The starting design was a 118-residue nanobody, modelled against a mostly helical face of the archaeal ribonuclease VapC9. All structures and binding outcomes described here were computed, and none was measured.

Target sequence: MKVLLDTNILMAPEQLGLDVFSELERLGYLEWLVPQPVIEELSWLSEHSKKGRDRRAARVGLGLAARCARIPGYGEADDILETLAVDLGAAVLTSDRELKKRLSRRGITVIYPRQSRYLEIAMQKEY

Starting nanobody: QVKLEESGGGLVQAGGSLRLSCAASGSTFGILLIGWFRQAPGKEREFVADILTVDDTTYYADSVKGRFTIYRDNYKNTVYLQMNSLKPEDTAVYYCNAFVVRPGRDYWGQGTQVTVSS

Here is the predicted structure of the unmutated complex.
């Protein structure tokens, strides 16, 4: 199964101590996809984020992204994630509550972190 | 598990140079970042420099830019910190640090003392 990863999720292993990839494997998601704009944002944060811990988390995120498949994308990150999820038949792993609601309305499978300890698949909207 | 062993610390005159080494052993495949922190007496531990292992991109604290160089030997799982133009303010215990993707945690060496006399 395919899953798209956002910037915040790729920073979560340093910030939260969450083993994102082991949890994705547990849920049956083995194709990890990263939009190119997410990689560009991580690069920018690694140099320019205000807090040293966040700059380091972005460097960790770049290292994790190198173990994922890079996917071309254009425009705003949330729009890109929605478009790519539809086009690729992929789930989206996000901690953004508003993005989760938006994607769920589209019938897109959403995965989210719970209590900084594990990942959970959001309940799909019924037909 | 990852084990980190520092060496190369010592006493040096201001304006002098030292090279620190950190040898990584054990399950080193998952190391994403490797580098150095330091802690001066009565102060909090602070970042010095690190390397992102995927492409060897380096990052430095502002206080050491232009004076310190981090690099690694890909064959020996060893990271080096070349410290030039040393100042008394660089006096600290220097700790090797590695961030490992699985389980997503930091590993620390025991530290090596660097003392810069005026």
């Amino acid at each position: 199964m395919k899953v798209l990863l956002d910037t915040n999720i790729l920073m979560a292993p340093e910030q939260l101590g969450l083993d994102v990839f082991s949890e994705l494997e547990r849920l049956g998601y083995l194709e990890w996809l990263v939009p190119q704009p997410v990689i560009e944002e991580l690069s920018w944060l690694s140099e320019h984020s205000k807090k040293g811990r966040d700059r380091r988390a972005a460097r960790v995120g770049l290292g994790l992204a190198a173990r994922c498949a890079r996917i071309p994308g254009y425009g705003e990150a949330d729009d890109i994630l929605e478009t790519l999820a539809v086009d690729l038949g992929a789930a989206v792993l996000t901690s953004d509550r508003e993005l989760k609601k938006r994607l769920s309305r589209r019938g897109i499978t959403v995965i989210y972190p719970r209590q900084s300890r594990y990942l959970e698949i959001a309940m799909q909207k019924e037909y | 598990q990852v084990k980190l062993e520092e060496s190369g610390g010592g006493l040096v005159q201001a304006g002098g140079s030292l090279r620190l080494s950190c040898a990584a052993s054990g399950s080193t495949f998952g190391i994403l970042l490797i580098g150095w922190f330091r802690q001066a007496p009565g102060k909090e531990r602070e970042f010095v420099a690190d390397i992102l292992t995927v492409d060897d991109t380096t990052y430095y604290a502002d206080s050491v830019k232009g004076r310190f160089t981090i690099y690694r030997d890909n064959y020996k799982n060893t990271v080096y910190l070349q410290m030039n133009s040393l100042k008394p303010e660089d006096t600290a215990v220097y700790y090797c640090n590695a961030f490992v993707v699985r389980p997503g945690r930091d590993y620390w060496g025991q530290g090596t003392q660097v003392t810069v006399s005026s």

With each chain numbered sequentially rather than by an antibody scheme, binder Leu32, Leu33, Phe99 and Val101 covered a nonpolar patch around target Val60, Gly63 and Leu64. Salt bridges surrounded it, joining binder Asp50, Arg102 and Asp106 to target Arg59, Glu25 and Arg56, respectively. Each trial was made from, and compared with, the best design so far, called the parent.

The first trial changed aspartate 106 to asparagine in CDR3, where the acid had paired with target Arg56. Predicted affinity was about the same, and the parent was kept. Asn106 hydrogen-bonded to target Glu14 and Arg56, while binder Phe37 and Asp50 also engaged that arginine, perhaps compensating for the lost charge.

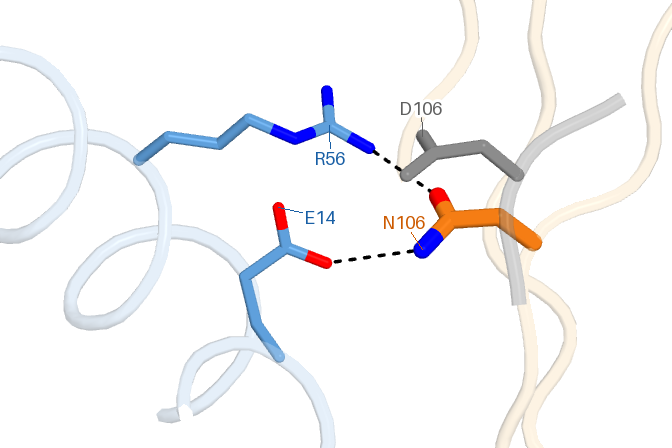
Aspartate 106 (gray) to asparagine (orange), with target Glu14 and Arg56 in blue. Only one of the repeated predictions is pictured each time, with dashes for its possible hydrogen bonds; only those that persist from model to model count as bonds in the text.

The second trial mutated glycine 30 to histidine, at a CDR1 position that only grazed target Arg67. The variant was expected to bind much like the parent and was set aside. His30 formed a hydrogen bond to that arginine, but such bonds compete with water and may yield little net gain.

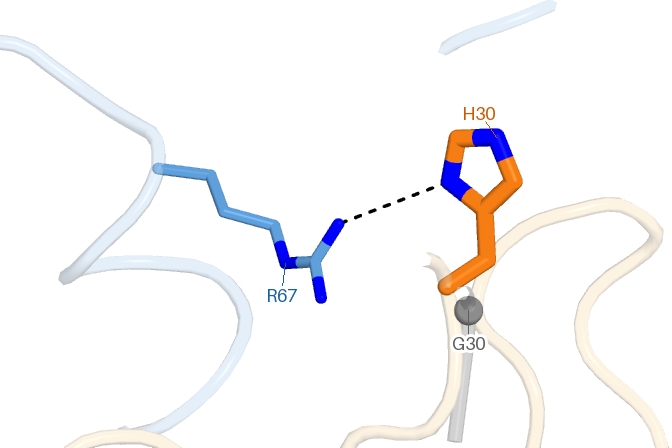
Glycine 30 to histidine, beside target Arg67.

In the third trial, leucine 32 to asparagine replaced a CDR1 side chain resting on target Gly63 and Leu64. Predicted affinity was higher, and the variant became the parent. Asn32 lay against target Val60 and hydrogen-bonded to its backbone, while binder Leu52 gained contact with target Gly63. The amide may have helped seat the loop on the helix.

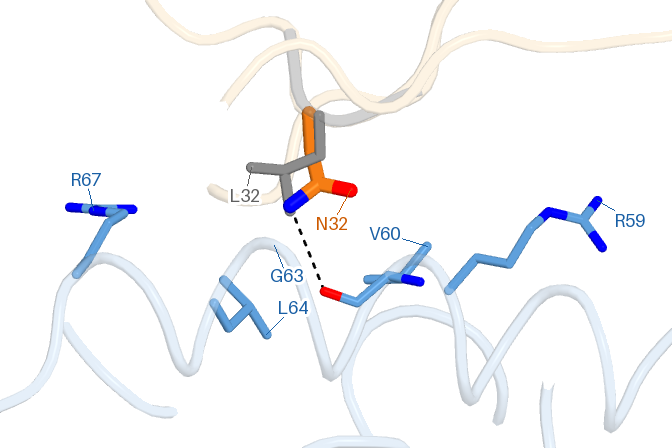
Leucine 32 to asparagine, with target Val60, Gly63 and Leu64.

The fourth trial converted asparagine 97 to phenylalanine at the base of CDR3, where the amide had hydrogen-bonded to target Arg56. This was expected to be a far weaker binder and was discarded. No reliable pose emerged, but the ring could not have preserved the hydrogen bond and may have crowded the arginine.

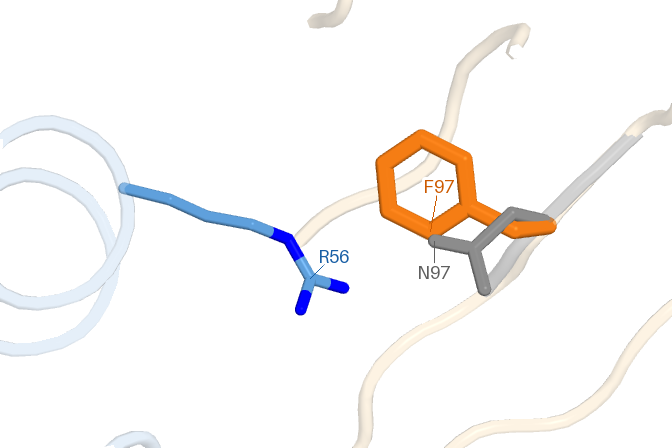
Asparagine 97 to phenylalanine, overlaid on the parent's pose near target Arg56.

Nearby in CDR3, the fifth trial changed phenylalanine 99 to leucine. The ring had touched target Pro13, Glu14, Arg56 and Val60. Predicted affinity fell sharply, so the phenylalanine stayed. The variant's placement was uncertain, though a smaller, branched side chain plausibly could not span the same surface.

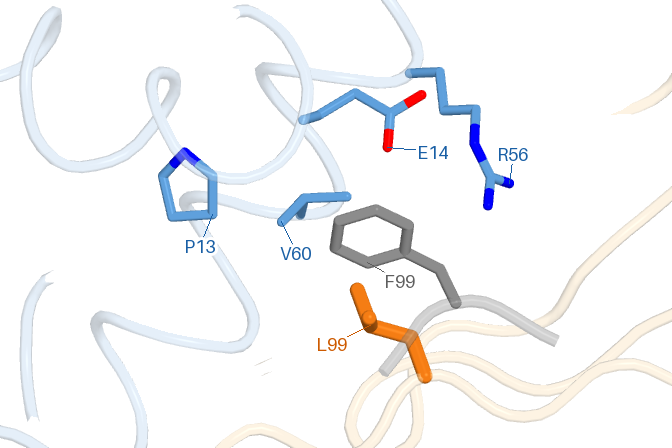
Phenylalanine 99 to leucine, among target Pro13, Glu14, Arg56 and Val60.

The sixth trial took arginine 102 to leucine. This CDR3 arginine had lain against target Asp19 and Phe21 and formed a salt bridge with Glu25. The variant had much lower predicted affinity and was dropped. It could not be placed with confidence, and losing a long, positive side chain beside an acidic region was a likely cause.

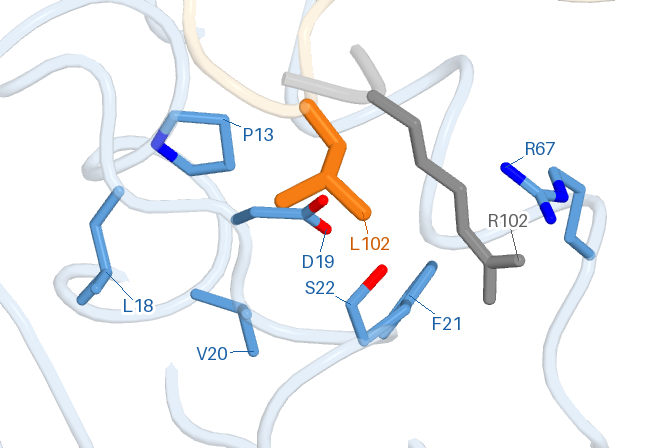
Arginine 102 to leucine, superimposed on the parent's pose near target Asp19, Phe21 and Ser22.

The seventh trial combined asparagine 32 to arginine with two CDR2 mutations, aspartate 50 to glutamate and leucine 52 to tyrosine. The old residues had, respectively, bonded to the backbone of target Val60, paired with Arg59, and touched Leu62 and Gly63. A far weaker binder was predicted, and the parent stood. The complex had no dependable arrangement. Enlarging three side chains against one helix may have overfilled the interface, but no single mutation could be blamed.

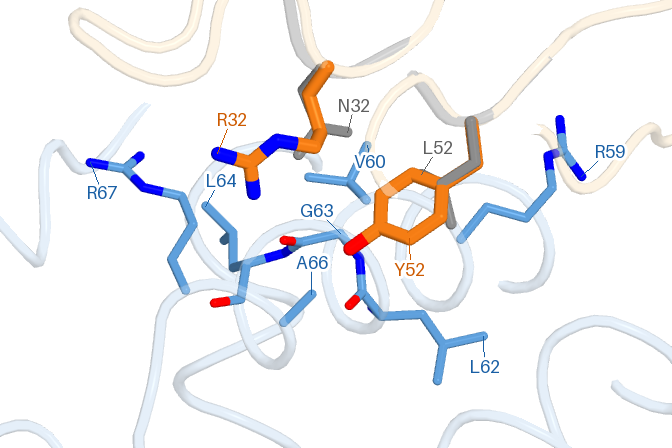
Leucine 52 to tyrosine and asparagine 32 to arginine, laid onto the parent's pose by target Val60, Leu62 and Gly63.

The eighth trial changed only leucine 52 to glutamate, at the contact with target Leu62 and Gly63. Predicted affinity was far lower, and the leucine was retained. No trustworthy pose was available, but burying a carboxylate against nonpolar surface would probably have been costly.

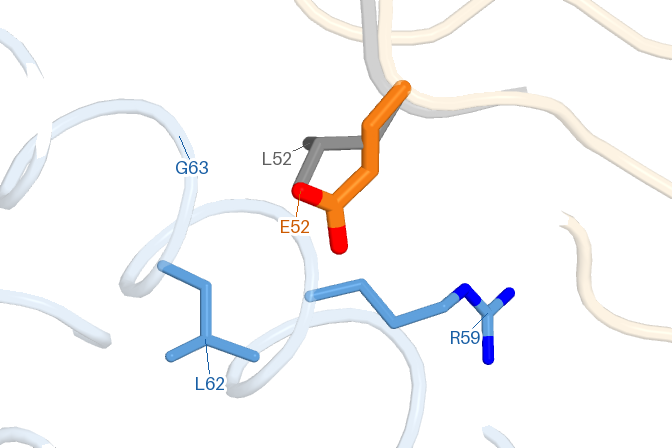
Leucine 52 to glutamate, overlaid on the parent's pose with target Arg59, Leu62 and Gly63.

Two CDR3 mutations made up the ninth trial: valine 101 to leucine and glycine 104 to threonine. The valine had contacted target Leu64, while the glycine only brushed Pro13 and Gly17. The pair was expected to give a stronger binder and was carried forward. Leu101 reached target Arg67 as well as Leu64, and Thr104 met target Pro13, Gly17, Leu18 and Asp19. This wider coverage apparently outweighed some packing lost by binder Asn32, Leu52 and Arg102, although the two mutations' contributions could not be separated.

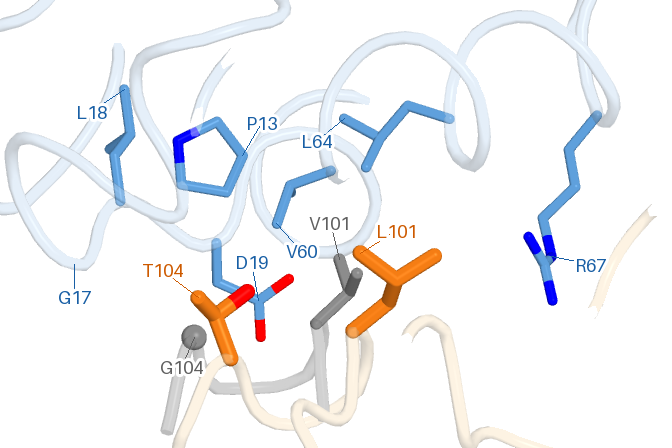
Valine 101 to leucine and glycine 104 to threonine, with target Pro13, Asp19, Leu64 and Arg67.

The tenth trial paired leucine 52 to alanine with leucine 101 to isoleucine. The former now only skimmed target Arg59, Leu62 and Gly63, whereas the latter rested on Leu64 and Arg67. Predicted affinity dropped steeply, and neither mutation was kept. With no convincing pose, the cause remained open: alanine may have left a gap, or isoleucine's branch near the backbone may have disturbed CDR3.

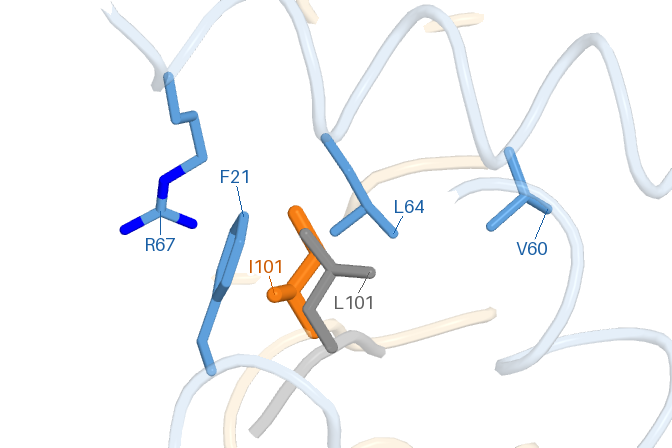
Leucine 101 to isoleucine, with target Phe21, Val60, Leu64 and Arg67.

In the eleventh trial, tyrosine 59 to lysine replaced a CDR2 ring lying against target Arg59. The result was expected to bind much more weakly and was rejected. Its binding geometry was unresolved, but lysine would have removed the aromatic surface and probably repelled the arginine.

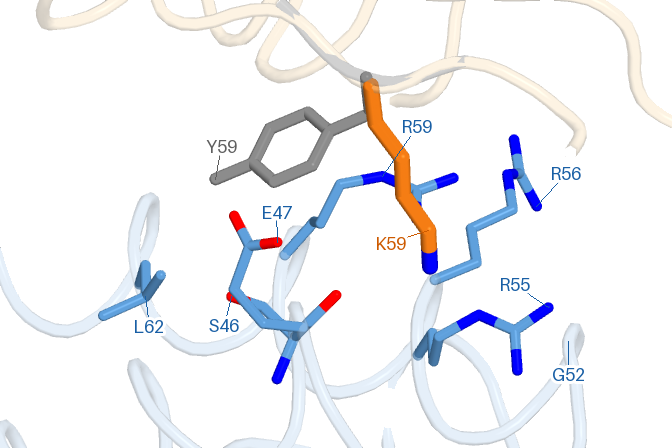
Tyrosine 59 to lysine, placed on the parent's pose near target Arg55, Arg56 and Arg59.

The twelfth trial introduced asparagine 32 to threonine and arginine 102 to methionine. The asparagine had bonded to the backbone of target Val60, and the arginine had engaged target Phe21 and Glu25. Predicted affinity was lower, leaving the parent in place. Thr32 touched target Gly63, and Met102 lay against target Phe21 and Trp32. The new packing seemingly did not repay the lost hydrogen bond and salt bridge, though either mutation could have dominated.

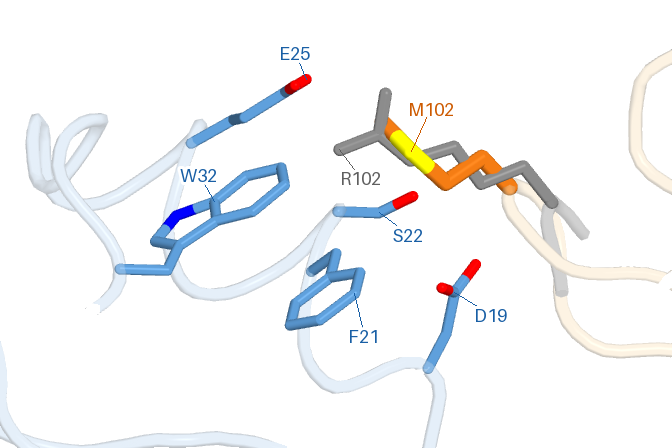
Arginine 102 to methionine, with target Phe21, Glu25 and Trp32.

The thirteenth trial joined glycine 30 to serine and asparagine 32 to isoleucine in CDR1 with valine 100 to threonine in CDR3. Only the asparagine had held a steady contact, its bond to target Val60. A stronger binder was predicted, and all three mutations entered the parent. Ile32 spread across target Val60, Gly63, Leu64 and Arg67, and the backbones of binder Phe29 and Ile31 hydrogen-bonded to that arginine. Ser30 and Thr100 made only glancing contact. Closer seating of CDR1 was a plausible explanation, but the gain belonged to the set.

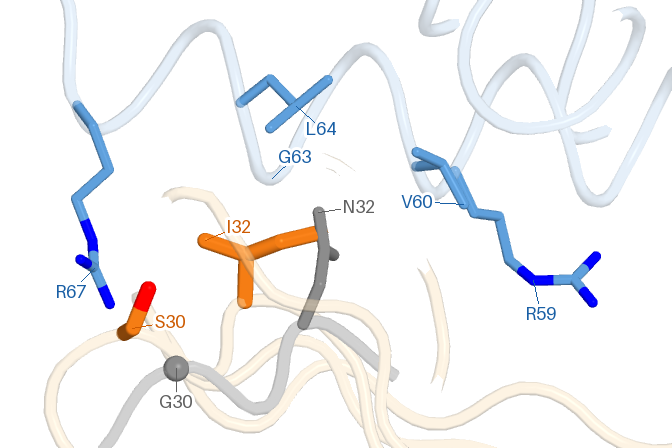
Asparagine 32 to isoleucine and glycine 30 to serine, with target Val60, Gly63, Leu64 and Arg67.

The fourteenth trial changed valine 54 to isoleucine, where CDR2 met target Ala66. Predicted affinity was essentially unchanged, and the valine remained. Ile54 touched the same alanine, suggesting that the extra carbon found nothing more to cover.

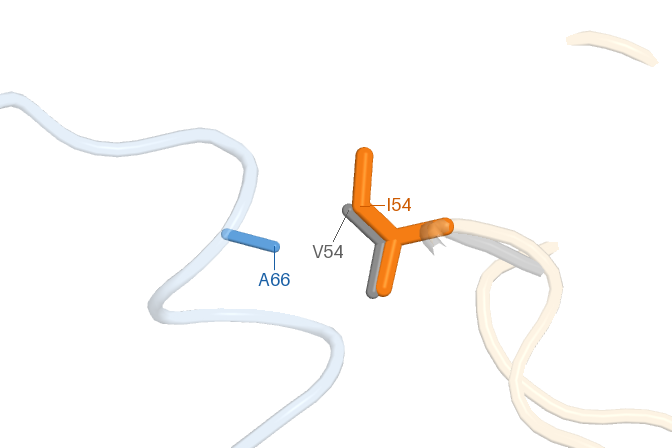
Valine 54 to isoleucine, beside target Ala66.

The fifteenth trial comprised isoleucine 31 to glutamate, asparagine 97 to aspartate and leucine 101 to methionine. The isoleucine's backbone had bonded to target Arg67, the asparagine had bonded to Arg56, and the leucine had by now contacted target Phe21, Trp32, Leu64 and Arg67. The combination was expected to be a weaker binder and was not adopted. Glu31 and Met101 kept the same partners, and Asp97 formed a salt bridge with target Arg56. Binder Phe47 lost contact with target Arg59, but other residues gained it, so the contacts did not explain the decline.

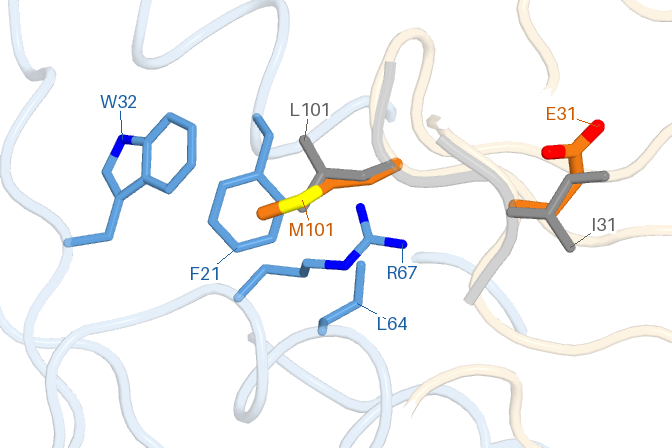
Leucine 101 to methionine and isoleucine 31 to glutamate, with target Phe21, Trp32, Leu64 and Arg67.

The sixteenth trial mutated threonine 104 to aspartate. In the current parent, this CDR3 threonine touched target Pro13, Asp19, Phe21 and Leu64, hydrogen-bonding to Asp19 and the Phe21 backbone. Predicted affinity rose, and the mutation was kept. Asp104 bonded to the backbones of both target Val20 and Phe21, while binder Arg102 gained packing against target Phe21, Ser22 and Trp32. Backbone amides at the start of a helix suit a carboxylate, which probably outweighed repulsion from nearby target Asp19.

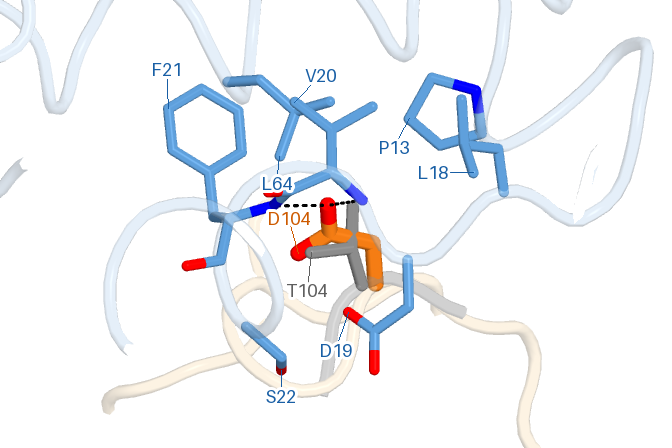
Threonine 104 to aspartate, with target Pro13, Asp19, Val20 and Phe21.

This variant was the best design overall, with far higher predicted affinity than the start. It carried glycine 30 to serine, leucine 32 to isoleucine, valine 100 to threonine, valine 101 to leucine and glycine 104 to aspartate.

Final nanobody: QVKLEESGGGLVQAGGSLRLSCAASGSTFSIILIGWFRQAPGKEREFVADILTVDDTTYYADSVKGRFTIYRDNYKNTVYLQMNSLKPEDTAVYYCNAFTLRPDRDYWGQGTQVTVSS

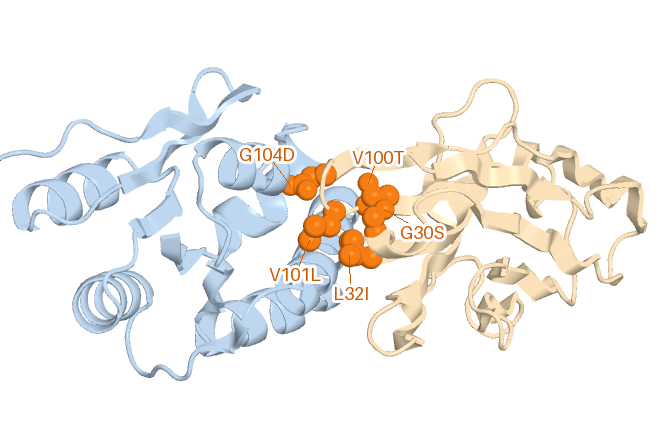
The final complex, with the target pale blue, the binder pale orange and side chains that differ from the start as orange spheres.

Taken together, the predictions favored a binder that covered the target helix from Val60 to Arg67 with well-fitted nonpolar side chains: isoleucine at 32, phenylalanine at 99 and leucine at 52 and 101, although the choices at 32 and 101 rested on combined mutations. Around this core they favored binder Asp104 against the backbone of target Val20 and Phe21, Arg102 paired with target Glu25, and CDR1 backbone bonds to target Arg67. The preferred design also met target Arg56 with a small polar residue at 97, and target Arg59 with binder Asp50 and the aromatic Tyr59. Binder positions 30, 54 and 106 tolerated the substitutions tried. The changes to avoid, as judged by predicted affinity, were an acid at 52, lysine at 59, a bulky ring at 97, loss of the ring at 99 and loss of the positive charge at 102.